# Nanobody recognition of tenascin

Target, tenascin: MRLDAPSQIEVKDVTDTTALITWMPPSQPVDGFELTYGIKDVPGDRTTIDLTEDENQYSIGNLKPDTEYEVSLISRRGDMSSNPAKETFTTGLAAALEHHHHHH

Starting nanobody, numbered sequentially along the chain: QVQLVESGGGLVQPGGSLRLSCAASRSTSSFNFIGWYRQAPGKERESVASHQYGASPNYADSVKGRFTISRDNAKNTVYLQMNSLKPEDTAVYYCTTLLRGGAGASWGQGTQVTVSS

The two are predicted to dock like this:
């Protein structure tokens, strides 16, 4: 039996340097997930995170502003891996460092 | 909300060392991400060193082998050890964190590092 990929992958709360990834685990039992992200079309700049079966979200930092990223999520169980579920997102423009100042 | 206070900056000669500290108002074990950014006048803020939960530490190419990020969860403190400093390292250095499931980073007010040529 093939292992199903996570569904409903979404990229939420995107800022200039951060993003929140959410997903729905497959109904099949899994041992965990593998999350990979990096700048779109730049294959040498990838980060891979091993996640437990209980996780359905992950917060990413250290993103570059105004940059298109791709994210890929794979379910794993034993020797089996799913096909990747994929999404893209673009970070916001660089912001001035916040010190709780608001000026117009 | 997480309050962050950086310290340890100052004036140093080229080739010198500094250790920056970032004291956090919450346990650093709850951070999904810790990082150090820097910004020189007239330039964009850039990432210097970071650690994403579940990954190895990441460093800008310009600081690899010279800078080391670490944390001490017992002290709720994040560190940046900076060795072999160069004039181009001159900047305000900011600590930043992201809580698990957080919707945006918290930032400190920064500490000035000046490397005289």
């Amino acid at each position: 039996m093939r292992l199903d990929a996570p569904s409903q992958i979404e990229v939420k709360d995107v800022t200039d340097t951060t993003a929140l990834i959410t997903w729905m685990p497959p109904s099949q039992p899994v041992d965990g997930f593998e999350l990979t992200y990096g700048i779109k079309d730049v294959p040498g700049d990838r980060t891979t995170i091993d996640l437990t079966e209980d996780e359905n979200q992950y917060s990413i930092g250290n993103l570059k502003p105004d940059t298109e990223y791709e994210v890929s999520l794979i379910s794993r169980r034993g020797d089996m891996s799913s096909n990747p579920a994929k999404e893209t997102f673009t970070t916001g423009l660089a912001a001035a460092l916040e010190h709780h100042h608001h000026h117009h | 909300q997480v309050q962050l206070v950086e310290s340890g900056g100052g004036l140093v000669q080229p080739g010198g060392s500094l250790r920056l500290s970032c004291a956090a108002s919450r346990s650093t074990s709850s951070f999904n991400f810790i990082g150090w950014y820097r910004q020189a006048p007239g330039k964009e803020r850039e990432s210097v060193a970071s650690h994403q939960y579940g990954a190895s530490p990441n460093y800008a190419d310009s600081v690899k082998g010279r800078f080391t990020i670490s944390r001490d969860n017992a002290k709720n403190t994040v560190y940046l050890q900076m060795n072999s400093l160069k004039p181009e390292d001159t900047a305000v250095y900011y600590c930043t964190t992201l809580l698990r499931g957080g919707a945006g980073a918290s930032w400190g007010q920064g500490t000035q590092v000046t490397v005289s040529s």

The structures and binding effects described here are all computed predictions, not measurements.

## The CDR2 and CDR3 loops

The first variant combines p.Leu98Thr and p.Gly102Asn in the binder's CDR3. In the starting design, its parent, Leu98 rests against target Thr18, Ser59 and Ile60, while the Gly102 backbone hydrogen-bonds to target Ser59. The variant is predicted to form a looser complex than the parent and is set aside. Its placement is too uncertain to assign contacts. Lost hydrophobic surface or reduced backbone freedom could be responsible.

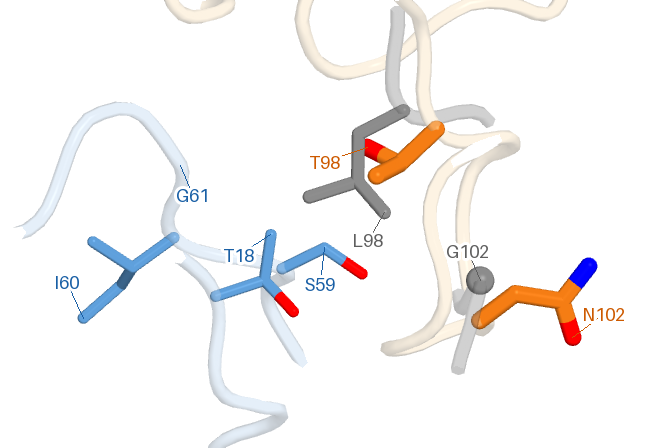
Binder mutations p.Leu98Thr and p.Gly102Asn, with old side chains gray and new ones orange, beside target Thr18, Ser59, Ile60 and Gly61 in blue. In every panel, a dashed line is a polar contact in that particular model; the text follows the consensus of the predictions, so the two can differ.

Next come p.Gly54Lys in CDR2 and p.Gly101Tyr in CDR3. Gly54 grazes target Thr48, Ile49 and Asp50, and the Gly101 backbone hydrogen-bonds to target Ser59. The pair's predicted effect is to strengthen binding, and this variant becomes the parent. Lys54 lies against target Ile49, hydrogen-bonds to the target's Asp50 backbone and forms a salt bridge with its Glu55. Tyr101 leans on target Gln57. Target Ser59 loses its bonds to binder positions 101 and 102 but gains one to binder Asn32. Side chains probably add contact where glycine offers little, though either mutation could account for the gain.

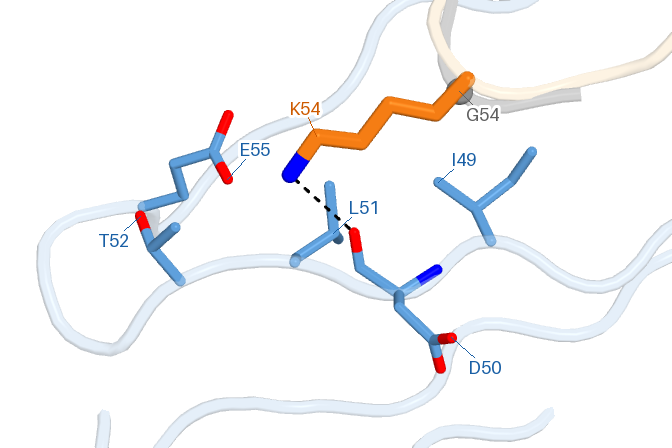
Binder p.Gly54Lys beside target Ile49, Asp50 and Glu55.

The mutation p.Tyr101Leu replaces the ring lying on target Gln57. Next to the parent, this variant is expected to bind about equally well, and tyrosine stays. Leucine only brushes that glutamine, suggesting that close packing here contributes little.

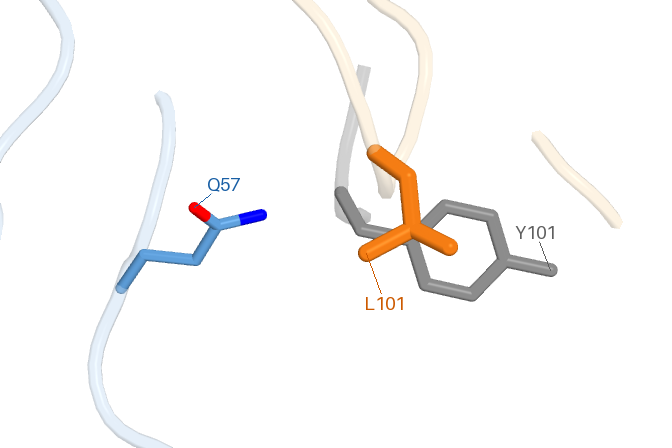
Binder p.Tyr101Leu beside target Gln57.

The pair p.Ala55Val and p.Arg100Gln alters two marginal contacts: CDR2 Ala55 with target Thr47 and Ile49, and CDR3 Arg100 with target Gln57. The modelled complex is about as tight as the parent's, and neither mutation is kept. Val55 sits more fully against the same two residues, while Gln100 remains peripheral. Binder Asn32 and Gln52 each lose a hydrogen bond to target Ser59 as other bonds form, so gains and losses may cancel.

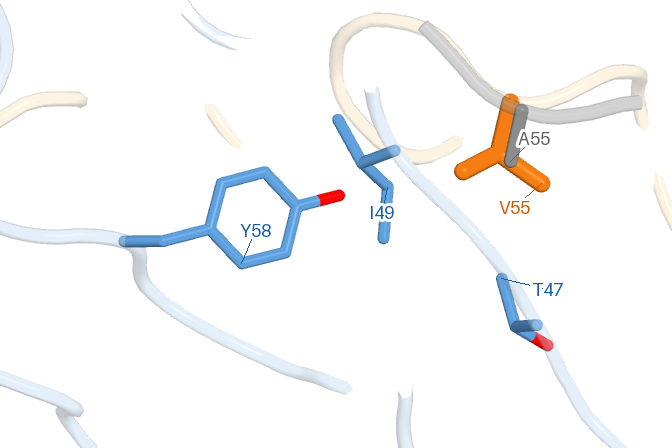
Binder p.Ala55Val beside target Thr47, Ile49 and Tyr58.

## The target segment from Tyr58 to Asn62

Another variant joins p.Phe33Leu in CDR1 with p.Gln52Leu in CDR2. Phe33 covers target Gly61 and Asn62. Gln52 lies against target Tyr58 and Ile60, hydrogen-bonding to that tyrosine and to the target backbone at Ser59 and Gly61. The computed effect is to weaken binding greatly, so the parent stands. No reliable bound arrangement emerges. Leucine cannot reproduce the glutamine's hydrogen bonds, a plausible cause, although losing the aromatic ring may also matter.

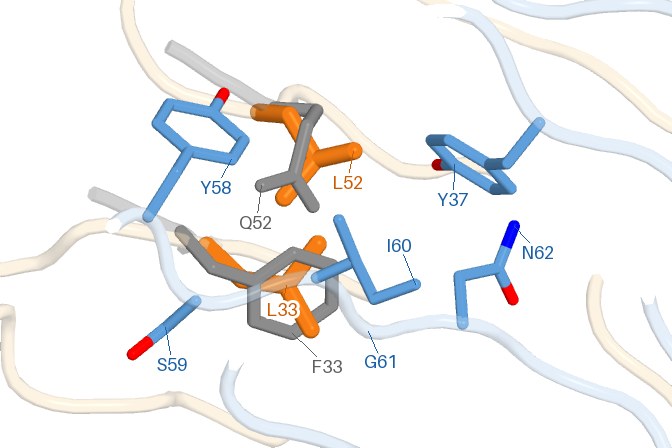
Binder p.Gln52Leu and p.Phe33Leu beside target Tyr37 and Tyr58 through Asn62.

Further along CDR2, p.Pro57Glu changes a residue without a steady partner, and p.Asn58Phe one that just reaches target Asn62. Compared with the parent, the variant is predicted to bind better, and both mutations are carried forward. Phe58 rests on target Asn62, which loses its contacts with binder Ser50, while Glu57 finds no steady partner. In the binder framework, Arg45 gains a salt bridge to target Asp16, and both Arg45 and Tyr94 meet target Leu97. Packing a flat ring against the asparagine may help, but an effect of replacing proline cannot be excluded.

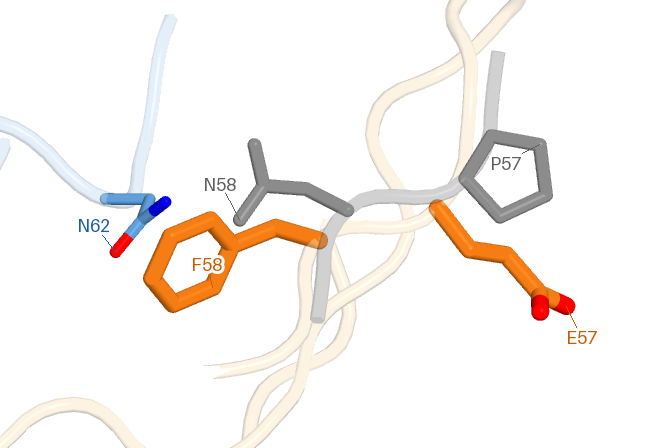
Binder p.Asn58Phe and p.Pro57Glu with target Asn62.

In CDR1, p.Asn32Tyr accompanies p.Phe33Ile. Asn32 hydrogen-bonds to both the backbone and side chain of target Ser59, and Phe33 covers target Gly61 and Asn62. The predicted complex is far looser than the parent's, and the variant is dropped. Tyr32 presses against target Tyr58 and Ser59 but keeps only the backbone bond. Ile33 scarcely reaches the target, and binder Gln52 loses several contacts. A bulky ring beside a β-branched residue seems to fit this segment poorly.

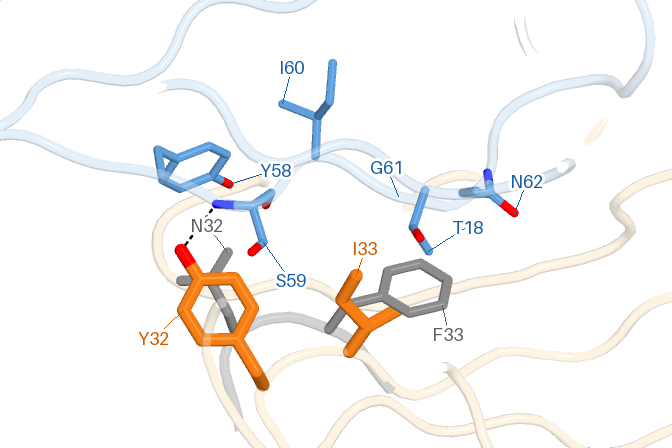
Binder p.Asn32Tyr and p.Phe33Ile beside target Thr18 and Tyr58 through Asn62.

## Around target Glu55, Gln57 and Ser59

The mutation p.Tyr101Phe removes the hydroxyl from the CDR3 ring lying on target Gln57. It leaves predicted binding essentially as it is, and tyrosine is retained. Phe101 makes the same contact, so the hydroxyl appears dispensable.

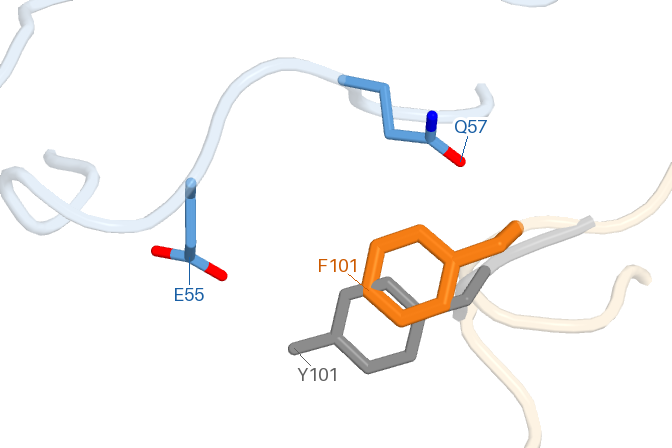
Binder p.Tyr101Phe beside target Glu55 and Gln57.

The reversion p.Phe58Asn comes with p.Leu99Arg in CDR3. Phe58 rests on target Asn62, and the Leu99 backbone hydrogen-bonds to target Ser59. Next to the parent, the variant is expected to bind far worse and is discarded. Asn58 makes only glancing contact, while Arg99 keeps the backbone bond. Lost ring packing or the added charge may contribute, but the contacts do not explain so large a drop.

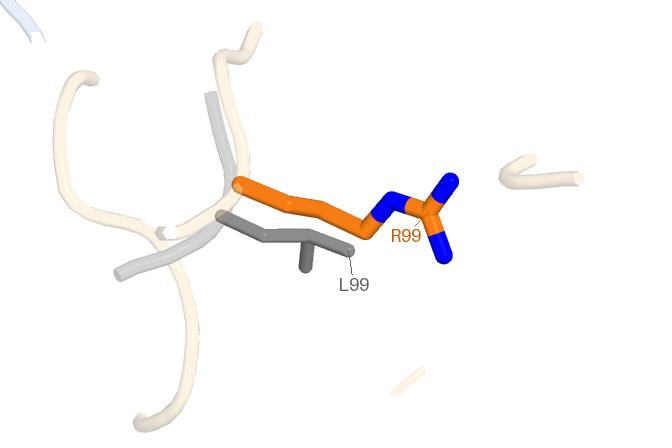
Binder p.Leu99Arg, with no target residue near enough to draw.

Also in CDR3, p.Arg100Trp is paired with p.Ala105Met. In this parent Arg100 forms a salt bridge with target Glu55, and Ala105 grazes target Thr18. The modelled complex is much less tight than the parent's, so neither is kept. Trp100 lies on target Gln57 and bonds to it through its own backbone, while Met105 settles against target Thr18. The added packing apparently cannot repay the lost salt bridge or the cost of accommodating two large side chains.

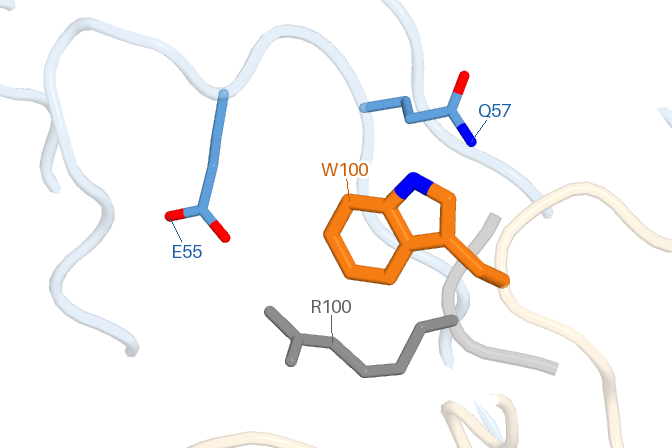
Binder p.Arg100Trp beside target Glu55 and Gln57.

The single mutation p.Tyr53Arg replaces a CDR2 residue whose ring contacts target Tyr58 and whose backbone hydrogen-bonds to it. Its predicted effect is to strengthen binding greatly, making this variant the parent. Arg53 keeps the backbone bond and exchanges the ring contact for a salt bridge with target Glu55. Charge complementarity is the likely reason, since arginine's long side chain can carry a positive charge to the carboxylate.

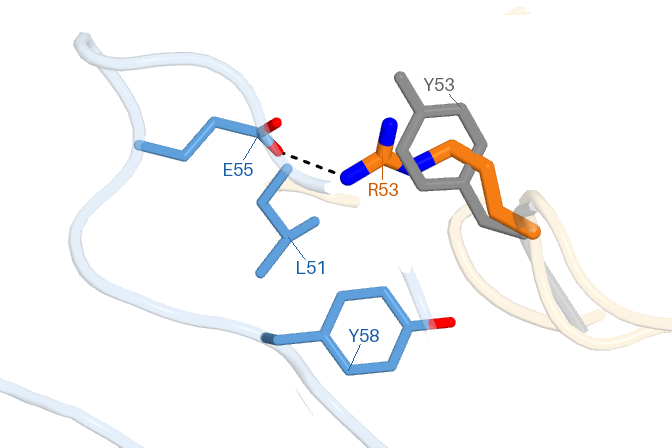
Binder p.Tyr53Arg beside target Leu51, Glu55 and Tyr58.

## The target's central strand and its flanks

The pair p.Asn32Asp and p.Phe33Leu revisits CDR1. Asn32 touches target Tyr58 and bonds twice to target Ser59, while Phe33 covers target Gly61 and Asn62. Against the parent, the variant is computed to bind far worse and is set aside. Leu33 retains both contacts, but Asp32 loses the bond to the serine side chain, and binder Lys54 and Leu99 each lose a hydrogen bond. Partly burying a carboxylate may be costly, and leucine may cover the surface less well than a ring.

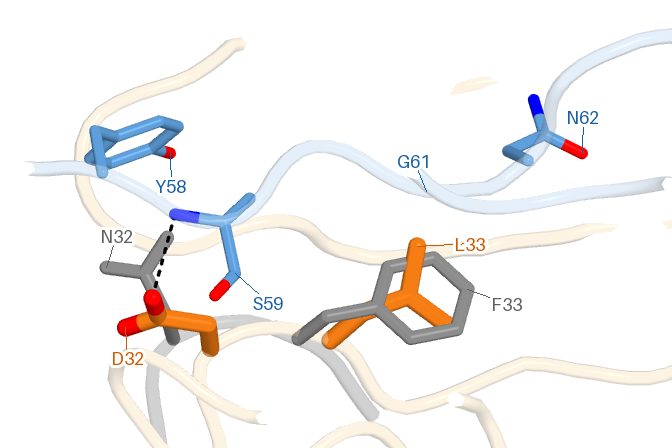
Binder p.Asn32Asp and p.Phe33Leu beside target Tyr58, Ser59, Gly61 and Asn62.

Next, p.Arg53Glu joins p.Leu98Ile. Arg53 pairs with target Glu55 and bonds through its backbone to target Tyr58, while Leu98 spans target Thr18, Ser59 and Ile60. The predicted complex is far looser, and the parent remains. Glu53 keeps only the backbone bond, and Ile98 only the threonine contact. Repulsion from target Glu55 would fit the earlier arginine result, though altered branching at binder position 98 may share the blame.

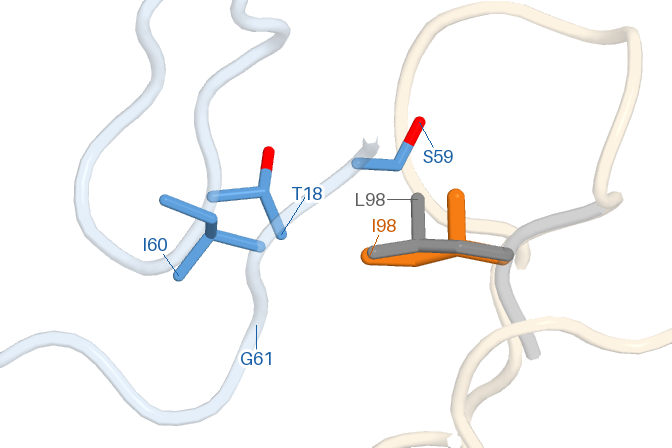
Binder p.Leu98Ile beside target Thr18, Ser59, Ile60 and Gly61.

The reversion p.Lys54Gly removes the side chain that reaches target Ile49, Asp50 and Glu55. It leaves computed binding about as it is, and lysine stays. Gly54 merely skims target Thr48 and Ile49, while binder Arg53 gains contact with target Tyr58. Despite its contacts, lysine seems to add little here, perhaps because Arg53 already pairs with the same glutamate.

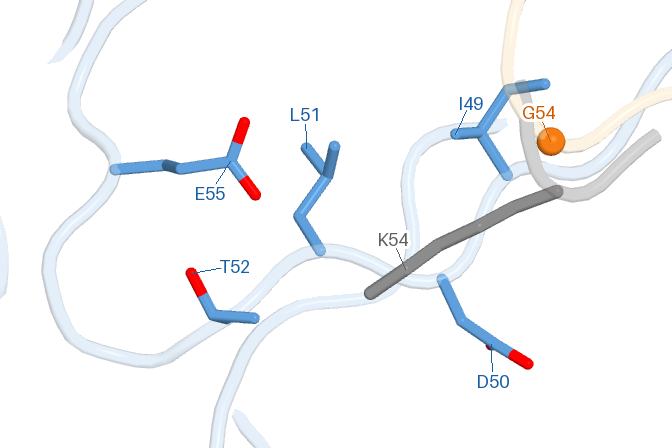
Binder p.Lys54Gly beside target Ile49, Asp50 and Glu55.

The mutations p.Asn32Thr and p.Lys54Ser replace the asparagine at target Tyr58 and Ser59 and the lysine at target Ile49, Asp50 and Glu55. Next to the parent, the variant is predicted to bind much worse and is dropped. Thr32 still touches target Tyr58 but loses both bonds to target Ser59, while Ser54 keeps only the bond to the target's Asp50 backbone. Backbone bonds from binder Arg53 and Leu99 also disappear. Since glycine is tolerated at position 54, suspicion falls on threonine, although this variant does not isolate it.

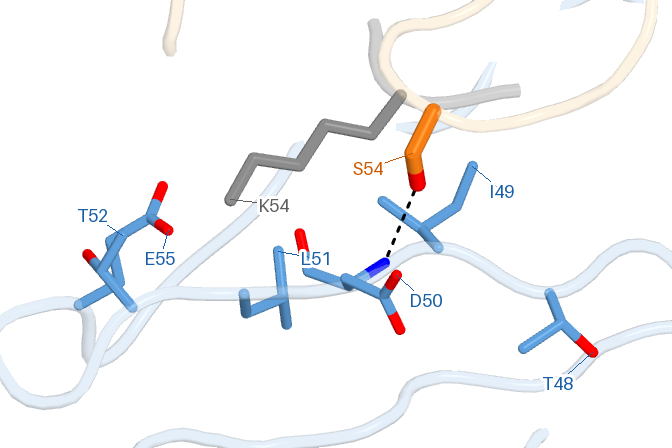
Binder p.Lys54Ser beside target Thr48, Ile49, Asp50 and Glu55.

In CDR3, p.Leu98Phe accompanies p.Leu99Asp. Leu98 spans target Thr18, Ser59 and Ile60, and the Leu99 backbone bonds to that serine. The modelled complex is far less tight than the parent's, and both leucines stay. Phe98 shifts onto target Ser59 and Gly61, Asp99 makes no lasting contact, and binder Asn32 and Gln52 each lose a bond to target Ser59. The larger ring, the new charge or both probably unsettle the network around this serine.

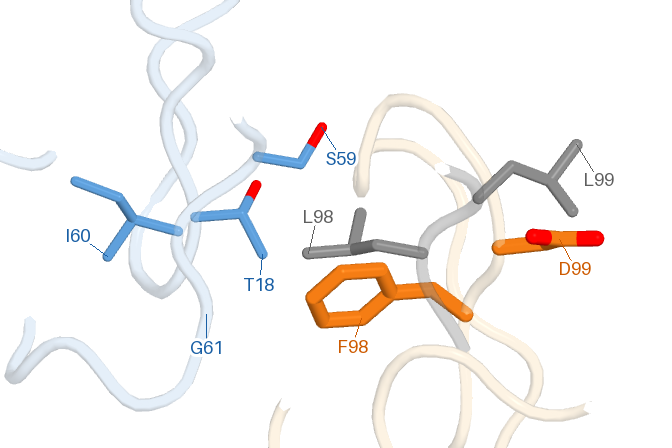
Binder p.Leu98Phe and p.Leu99Asp beside target Thr18, Ser59, Ile60 and Gly61.

The mutation p.Phe58Val replaces the CDR2 ring resting on target Asn62. Compared with the parent, the variant is expected to bind about equally well, and phenylalanine is retained. Val58 hardly reaches the asparagine, but binder Ser50 regains its packing and hydrogen bond there, which may compensate. The ring itself therefore seems unnecessary.

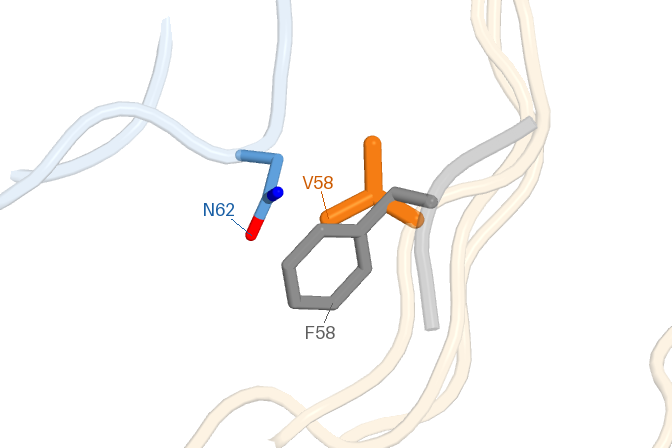
Binder p.Phe58Val beside target Asn62.

## The interface as a whole

The best design carries p.Tyr53Arg, p.Gly54Lys, p.Pro57Glu, p.Asn58Phe and p.Gly101Tyr. It is predicted to bind far better than the starting nanobody, with a confidently modelled interface.

Its sequence: QVQLVESGGGLVQPGGSLRLSCAASRSTSSFNFIGWYRQAPGKERESVASHQRKASEFYADSVKGRFTISRDNAKNTVYLQMNSLKPEDTAVYYCTTLLRYGAGASWGQGTQVTVSS

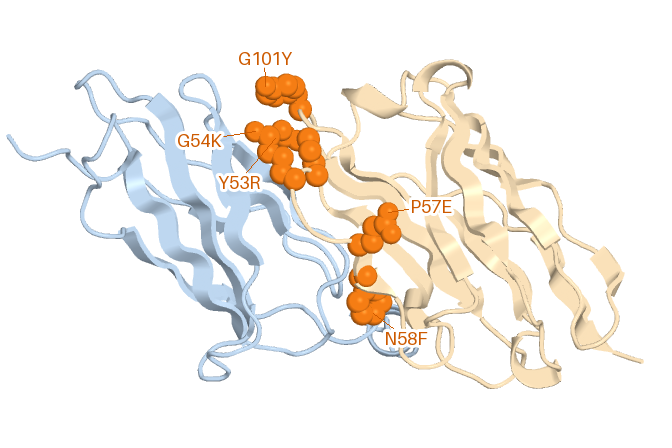
The final complex, with tenascin pale blue, the nanobody pale orange and side chains that differ from the start as orange spheres.

The predictions favor a binder that engages the target from Tyr58 to Asn62 and offers a positive charge to target Glu55. Binder Arg53 supplies that charge and is the only gain traced to a single mutation. Along the segment, they favor neutral, hydrogen-bonding amides at binder positions 32 and 52, phenylalanine at 33 and leucines at 98 and 99, although these preferences all rest on paired mutations.

Other binder positions are more forgiving: lysine or glycine at 54 when Arg53 is present, phenylalanine or valine at 58, and tyrosine, phenylalanine or leucine at 101. Again on paired evidence, the predictions disfavor acidic residues at binder positions 32, 53 and 99, large hydrophobic replacements at 100 and 105 together, and reshaping the leucine that spans target Thr18, Ser59 and Ile60.